Nanobody variants against an actinomycete SMI1/KNR4 family protein

The target was an SMI1/KNR4 family protein from Actinomycetes.

Target sequence: MLTNGFEQHGQGGPVAAEYYCADSENGDHVDDPSEDSLFMLISDLNDTDNTFVVIQPDEDEPVWFASVAVLDEGGYEVVRRDTNRREHEVSTETAVGHIAGDLTKWLAARAS

Starting nanobody, numbered sequentially along the chain: EVQLVESGGGVVQPGGSLRLSCAASGFTVRESFMSWVRQAPGKGPEWVSSISAGIGVTLYADSVKGRFTISRDNSKNTLYLQMNSLRPEDTALYYCAKEAGDSWDIDYSSQGTLVTVSS

All structures and effects on binding reported here were predicted by computation, not measured.

Variant 1, I55Y+L59H+G101Y, was predicted to diminish binding greatly. In the starting binder, Ile55 of CDR2 lay against target Phe52 and Val54, Leu59 met target Phe65 and Arg81, and Gly101 of CDR3 grazed target His88 and Val90. The variant could not be placed reliably. Larger, more polar rings may have suited the greasy contacts poorly, though no swap could be singled out. The starting design remained the incumbent.

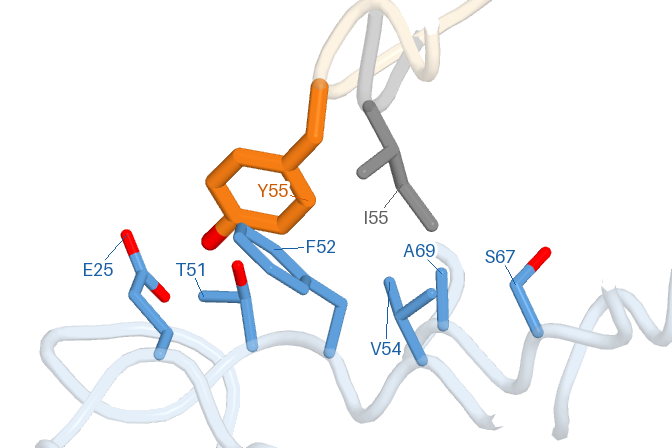
I55Y overlaid on the earlier pose, with the old side chain gray, the new one orange and target residues, including Phe52 and Val54, blue. Only one of the repeated predictions is pictured each time, with dashes for its possible hydrogen bonds; the text counts only contacts that most of the models share.

For variant 2, A53G+G54R+A100D, predicted binding was much weaker. Binder Ala53 and Gly54 in CDR2 and Ala100 in CDR3 had made no consistent contact with the target, and the variant had no dependable pose, so contacts did not explain the loss. The swaps were dropped.

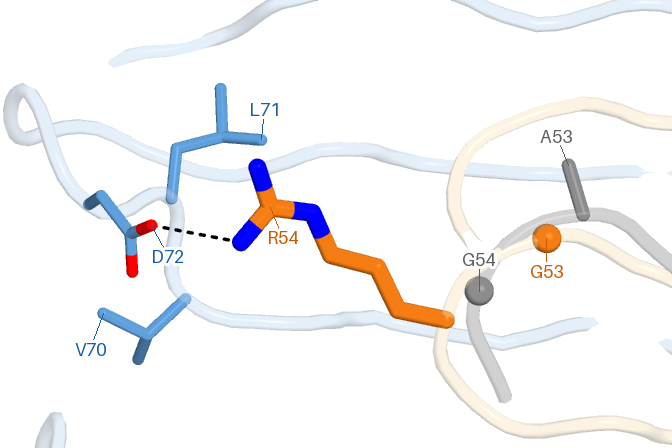
G54R and A53G, shown with target Val70, Leu71 and Asp72.

Variant 3 carried I55L alone, and its predicted affinity was far lower. Binder Ile55 had rested on the target's strand residues Phe52 and Val54, whereas leucine gave no convincing placement. The two side chains match in size and are both hydrophobic, which suggested that shape mattered here, perhaps isoleucine's branch next to the backbone. Ile55 stayed.

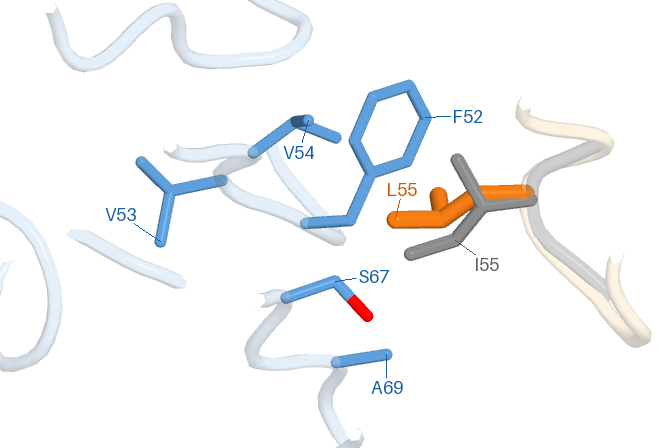
I55L overlaid on the earlier pose, near target Phe52, Val54, Ser67 and Ala69.

With I55F+G101N+D102Q, variant 4 had much weaker predicted binding and was set aside. It replaced the binder's Ile55 along with Gly101 and Asp102, both of which had only brushed target His88 and Val90. No reliable complex emerged. Given variant 3, losing the isoleucine may have been enough, although the CDR3 swaps could have contributed.

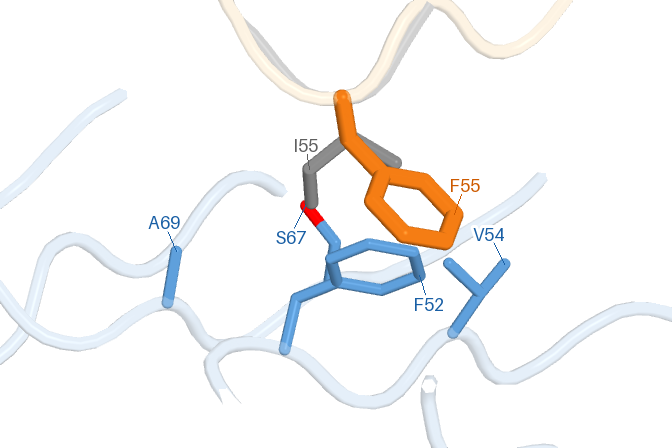
I55F superposed on the earlier pose, with target Phe52, Val54, Ser67 and Ala69.

Variant 5, G101R, was predicted to boost binding. Where the glycine had merely skimmed target His88 and Val90, binder Arg101 hydrogen-bonded to His88 through its backbone, and neighbouring Asp102 settled against target Val90. Since neither new contact involved the arginine's charge, a plausible reading was that replacing flexible glycine steadied CDR3 along this target strand. This variant became the incumbent.

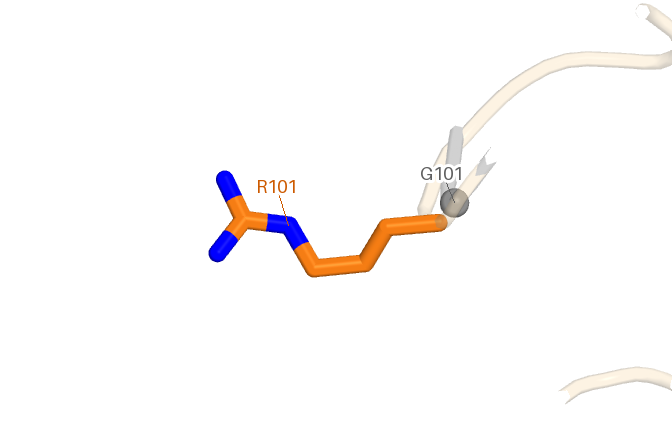
G101R in the binder, with no target residue near enough to be drawn.

Variant 6 added G54R+L59M, and predicted affinity was higher. Binder position 54, previously without a steady partner, now offered an arginine that hydrogen-bonded to the backbone of target Val70. Met59 kept the contacts that Leu59 had made in the incumbent, with target Val63, Trp64, Phe65 and Arg81, and also reached Thr83. Longer reach at either position could have helped. Both swaps were carried forward.

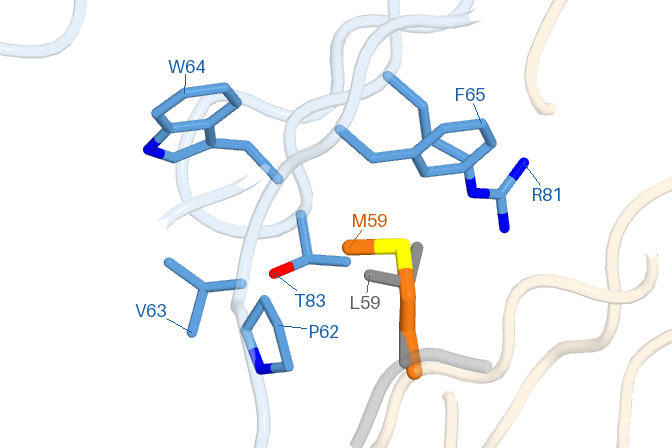
L59M among target Val63, Trp64, Phe65, Arg81 and Thr83.

In variant 7, I55F+M59R was predicted to diminish binding sharply. Binder Ile55 had touched target Phe52, and Met59 had covered the patch around target Phe65 and Arg81. The new pose was too uncertain to read. Arginine would bring a positive charge onto a largely nonpolar patch beside another arginine, but the change at 55 was an equally plausible cause. The incumbent stood.

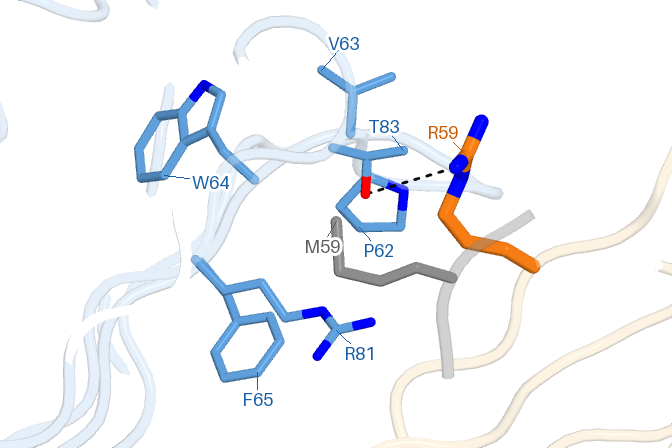
M59R, shown with target Val63, Trp64, Phe65 and Arg81.

Variant 8, I55W+A100H, gave far lower predicted affinity. Binder Trp55 spread beyond target Phe52 to Asp23 and Val54, while His100, like the alanine before it, hardly met target His88. Binder Arg54 traded its hydrogen bond to target Val70 for contact with Phe52 and a salt bridge to Glu77. Meanwhile binder Trp47 lost target Thr83, and binder Val57 lost target Val54. The bulky indole may have made its contacts at the expense of the surrounding fit. Neither swap was kept.

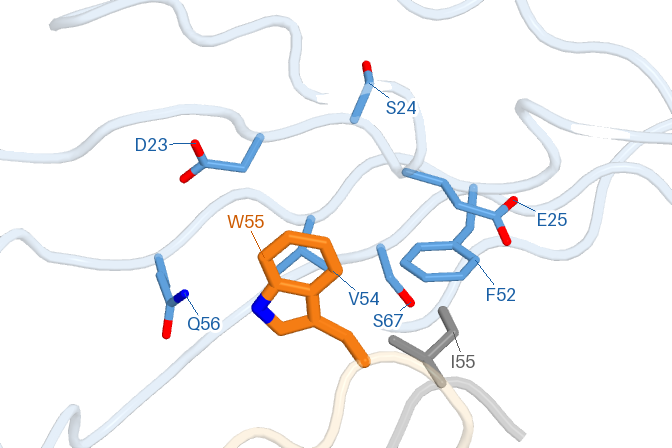
I55W beside target Asp23, Phe52 and Val54.

Variant 9, F33Q+M59L+S103E, was predicted to boost binding greatly. In CDR1, binder Phe33 had contacted target Phe65, Val79, Arg81 and His88, of which Gln33 retained only His88. The restored Leu59 touched the same residues as methionine. In CDR3, Ser103 had scarcely reached target His88, but Glu103 formed a main-chain hydrogen bond with its backbone. Binder Arg54 also exchanged its bond to target Val70 for a salt bridge with Glu77. Backbone pairing and charge complementarity may have outweighed the lost aromatic packing, though no swap was isolated. All three passed into the new incumbent.

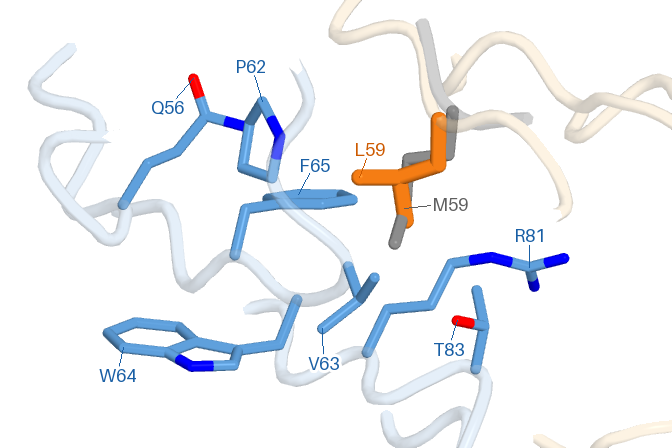
M59L with target Val63, Trp64, Phe65, Arg81 and Thr83.

For variant 10, I55A+A100D+W104Y, predicted binding was far weaker. Binder Trp104 in CDR3 had lain against target Arg81, Thr83 and Arg86, Ile55 had met target Phe52, and Ala100 had lightly touched target His88. The variant found no trustworthy pose and was discarded. Shrinking two packing side chains probably cost buried surface, while the aspartate's share was unclear.

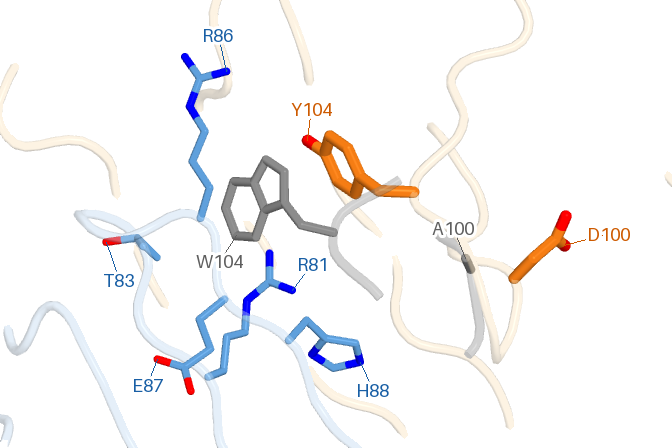
W104Y and A100D overlaid on the earlier pose, with target Arg81, Thr83, Arg86 and His88.

Variant 11 combined R54Q+T58H+W104E, and predicted affinity was much lower. Binder Arg54 had paired with target Glu77, Thr58 had grazed target Gln56, and Trp104 had lain against the target's Arg81 and Arg86. No reliable placement was found. Glutamine cannot form a salt bridge, and glutamate, although opposite in charge to those arginines, lacks the broad face of an indole. Either could have hurt, and the incumbent was retained.

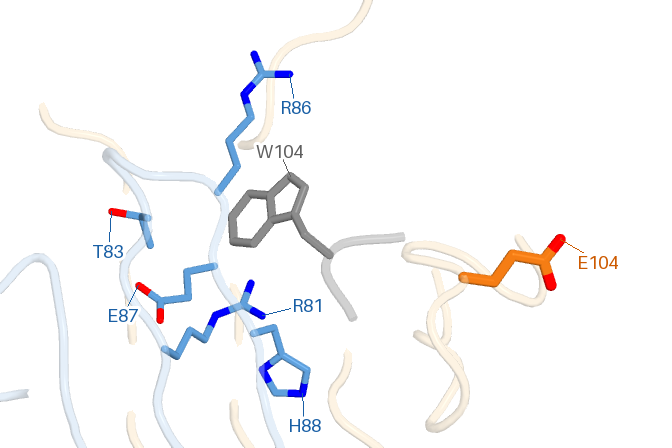
W104E superposed on the earlier pose, near target Arg81, Thr83 and Arg86.

S50Y+L59R+R101K, variant 12, was predicted to diminish binding substantially. Binder Ser50, at the start of CDR2, had hydrogen-bonded to target Arg81; Tyr50 instead pressed against Phe65, Arg81 and His88. Binder Arg59 gave up leucine's contacts with target Arg81 and Thr83 while hydrogen-bonding to Gln56 and the backbones of Pro62 and Trp64. Lys101 kept the backbone bond to target His88 but lacked the Glu77 salt bridge and Val90 contact that Arg101 made in the incumbent. Binder Ser52 also left target Phe65. The new contacts apparently did not repay these losses, and the swaps were dropped.

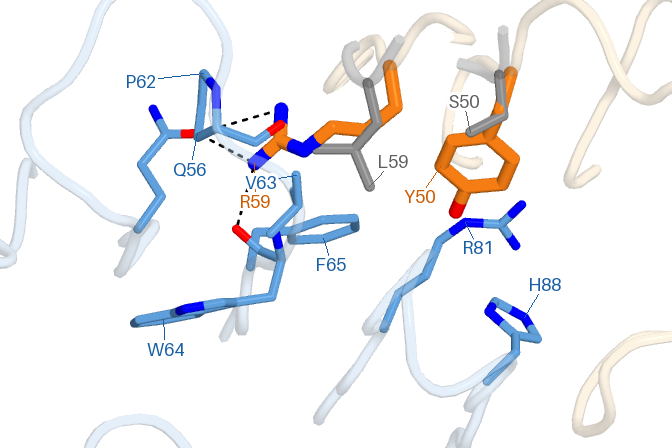
L59R and S50Y with target Gln56, Pro62, Trp64, Phe65, Arg81 and His88.

Variant 13 was I55P, for which predicted binding was much weaker. Binder Pro55 touched target Val54 as well as the Phe52 that isoleucine had met, but the pose shifted. Binder Arg54 lost its salt bridge to target Glu77, and binder Arg101 came away from target Val90. Proline's constrained backbone may have reshaped CDR2, with effects across the interface. Isoleucine was kept.

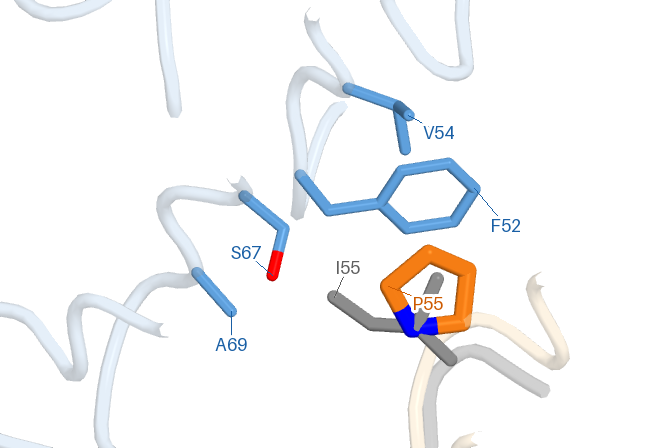
I55P near target Phe52, Val54, Ser67 and Ala69.

Variant 14, W104H, had far lower predicted affinity. Tryptophan had covered target Arg81, Thr83 and Arg86. Binder His104 hydrogen-bonded to Arg81 and lay along Arg86, Glu87 and His88, leaving Thr83. The smaller, more polar ring seemed a poor substitute for an indole, whose broad surface suits the flat ends and aliphatic stems of arginines. Trp104 stayed.

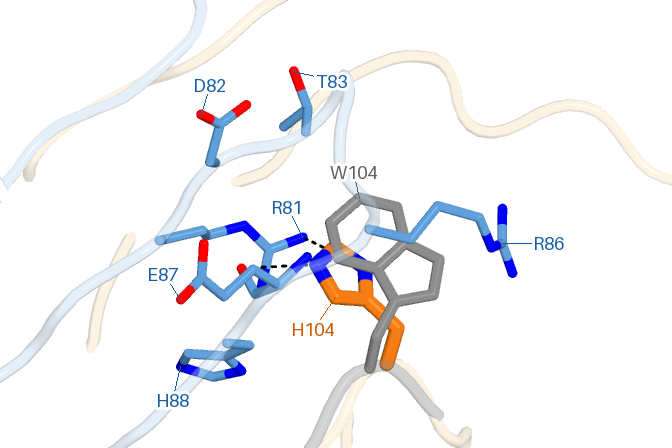
W104H with target Arg81, Thr83, Arg86, Glu87 and His88.

In variant 15, I55Y+V57W+L59Q made predicted binding far weaker. Binder Ile55, Val57 and Leu59 had formed an aliphatic row across the target's strand residues Phe52, Val54 and Phe65. With two bulky aromatics and a polar amide in that row, the binder could not be positioned with confidence. Crowding and lost hydrophobic contact were both possible causes, and the incumbent held.

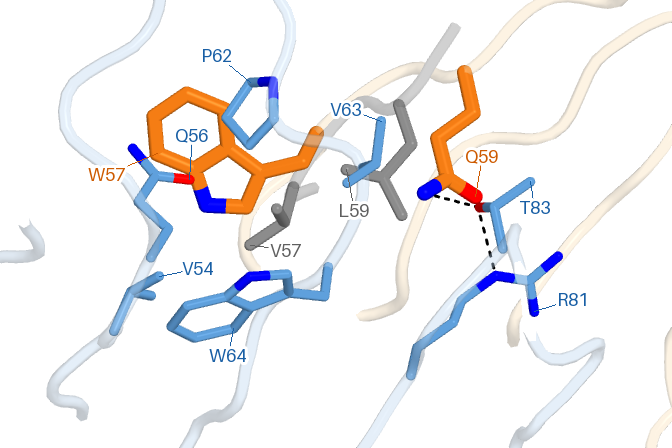
L59Q and V57W, shown with target Val54, Gln56, Val63, Trp64 and Arg81.

Variant 16, V57L+D102R, was predicted to diminish binding markedly. Binder Leu57 kept valine's contacts with target Val54 and Phe65, whereas Arg102 lost aspartate's contact with Val90 and only skirted His88 and Glu89. CDR3 bonded differently: the backbone hydrogen bond to target His88 passed from binder Arg101 to Ala100, and Arg101 paired with the backbone of target Val90. Binder Arg54 gained packing against target Glu77, and Leu59 lost target Trp64. A less favorable CDR3 alignment was one possible explanation, but the swaps were not separated. Neither was retained.

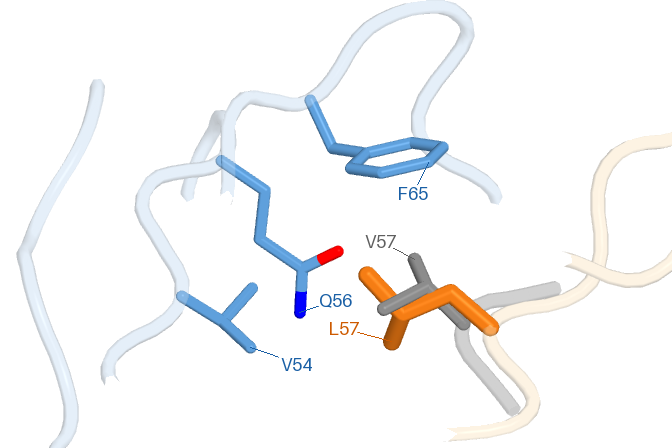
V57L beside target Val54, Gln56 and Phe65.

With D102P, variant 17 showed much lower predicted affinity. Binder Asp102 had leaned on target Val90; Pro102 made no lasting contact, and the nanobody adopted a different pose. Proline restricts the backbone and removes its amide hydrogen, which may have disturbed the stretch of CDR3 that bonded to target His88. The swap was rejected.

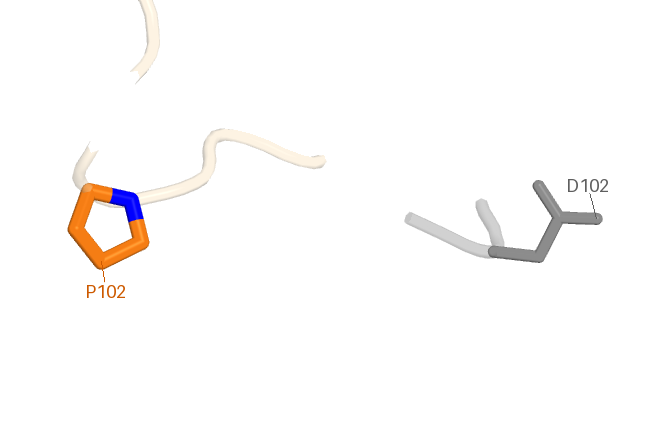
D102P with the old binder overlaid on the new pose and no target residue within drawing range.

The best design overall was variant 9. It differed from the start by F33Q+G54R+G101R+S103E, had a confidently modelled interface, and was predicted to bind far more strongly.

Final nanobody: EVQLVESGGGVVQPGGSLRLSCAASGFTVRESQMSWVRQAPGKGPEWVSSISARIGVTLYADSVKGRFTISRDNSKNTLYLQMNSLRPEDTALYYCAKEARDEWDIDYSSQGTLVTVSS

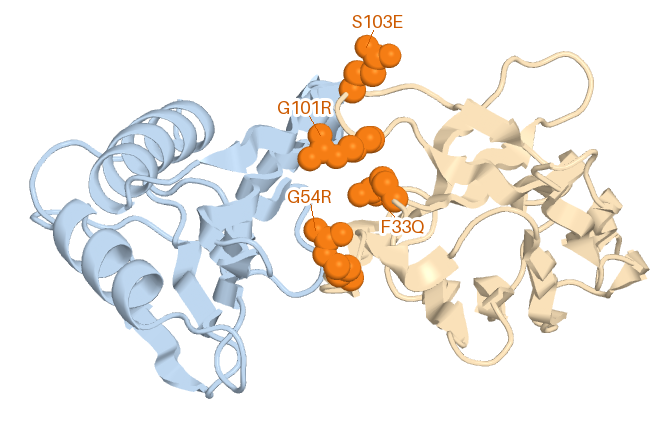
The whole final complex, with the target pale blue, the binder pale orange and the side chains changed from the start as orange spheres.

Against this target, the predictions favored modest aliphatic side chains over the hydrophobic face of its strands: binder Ile55 on target Phe52, Val57 on Val54 and Phe65, and Leu59 on the patch around Trp64 and Phe65, where methionine also fitted. Target Arg81 was a hub, receiving a hydrogen bond from binder Ser50, a salt bridge from Glu99 and broad aromatic contact from Trp104. Binder Trp47, Ser52 and Lys65 added contacts with target Thr83, Phe65 and Glu61 respectively, though these three and Glu99 were never varied.

The predictions also favored a CDR3 whose backbone hydrogen-bonded to target His88 from positions 101 and 103, with Asp102 against target Val90 and Gln33 of CDR1 also touching His88. Arginines at binder positions 54 and 101 complemented target Glu77.

The clearest things to avoid, each disfavored as a lone swap, were leucine or proline at binder position 55, proline at 102 and histidine at 104. Aromatics at 55 and polar or charged residues at 59 also fared badly, although only ever in combination with other swaps. Overall, predicted binding was strongest when Ile55 and Trp104 were preserved and backbone hydrogen bonds and salt bridges were added around them.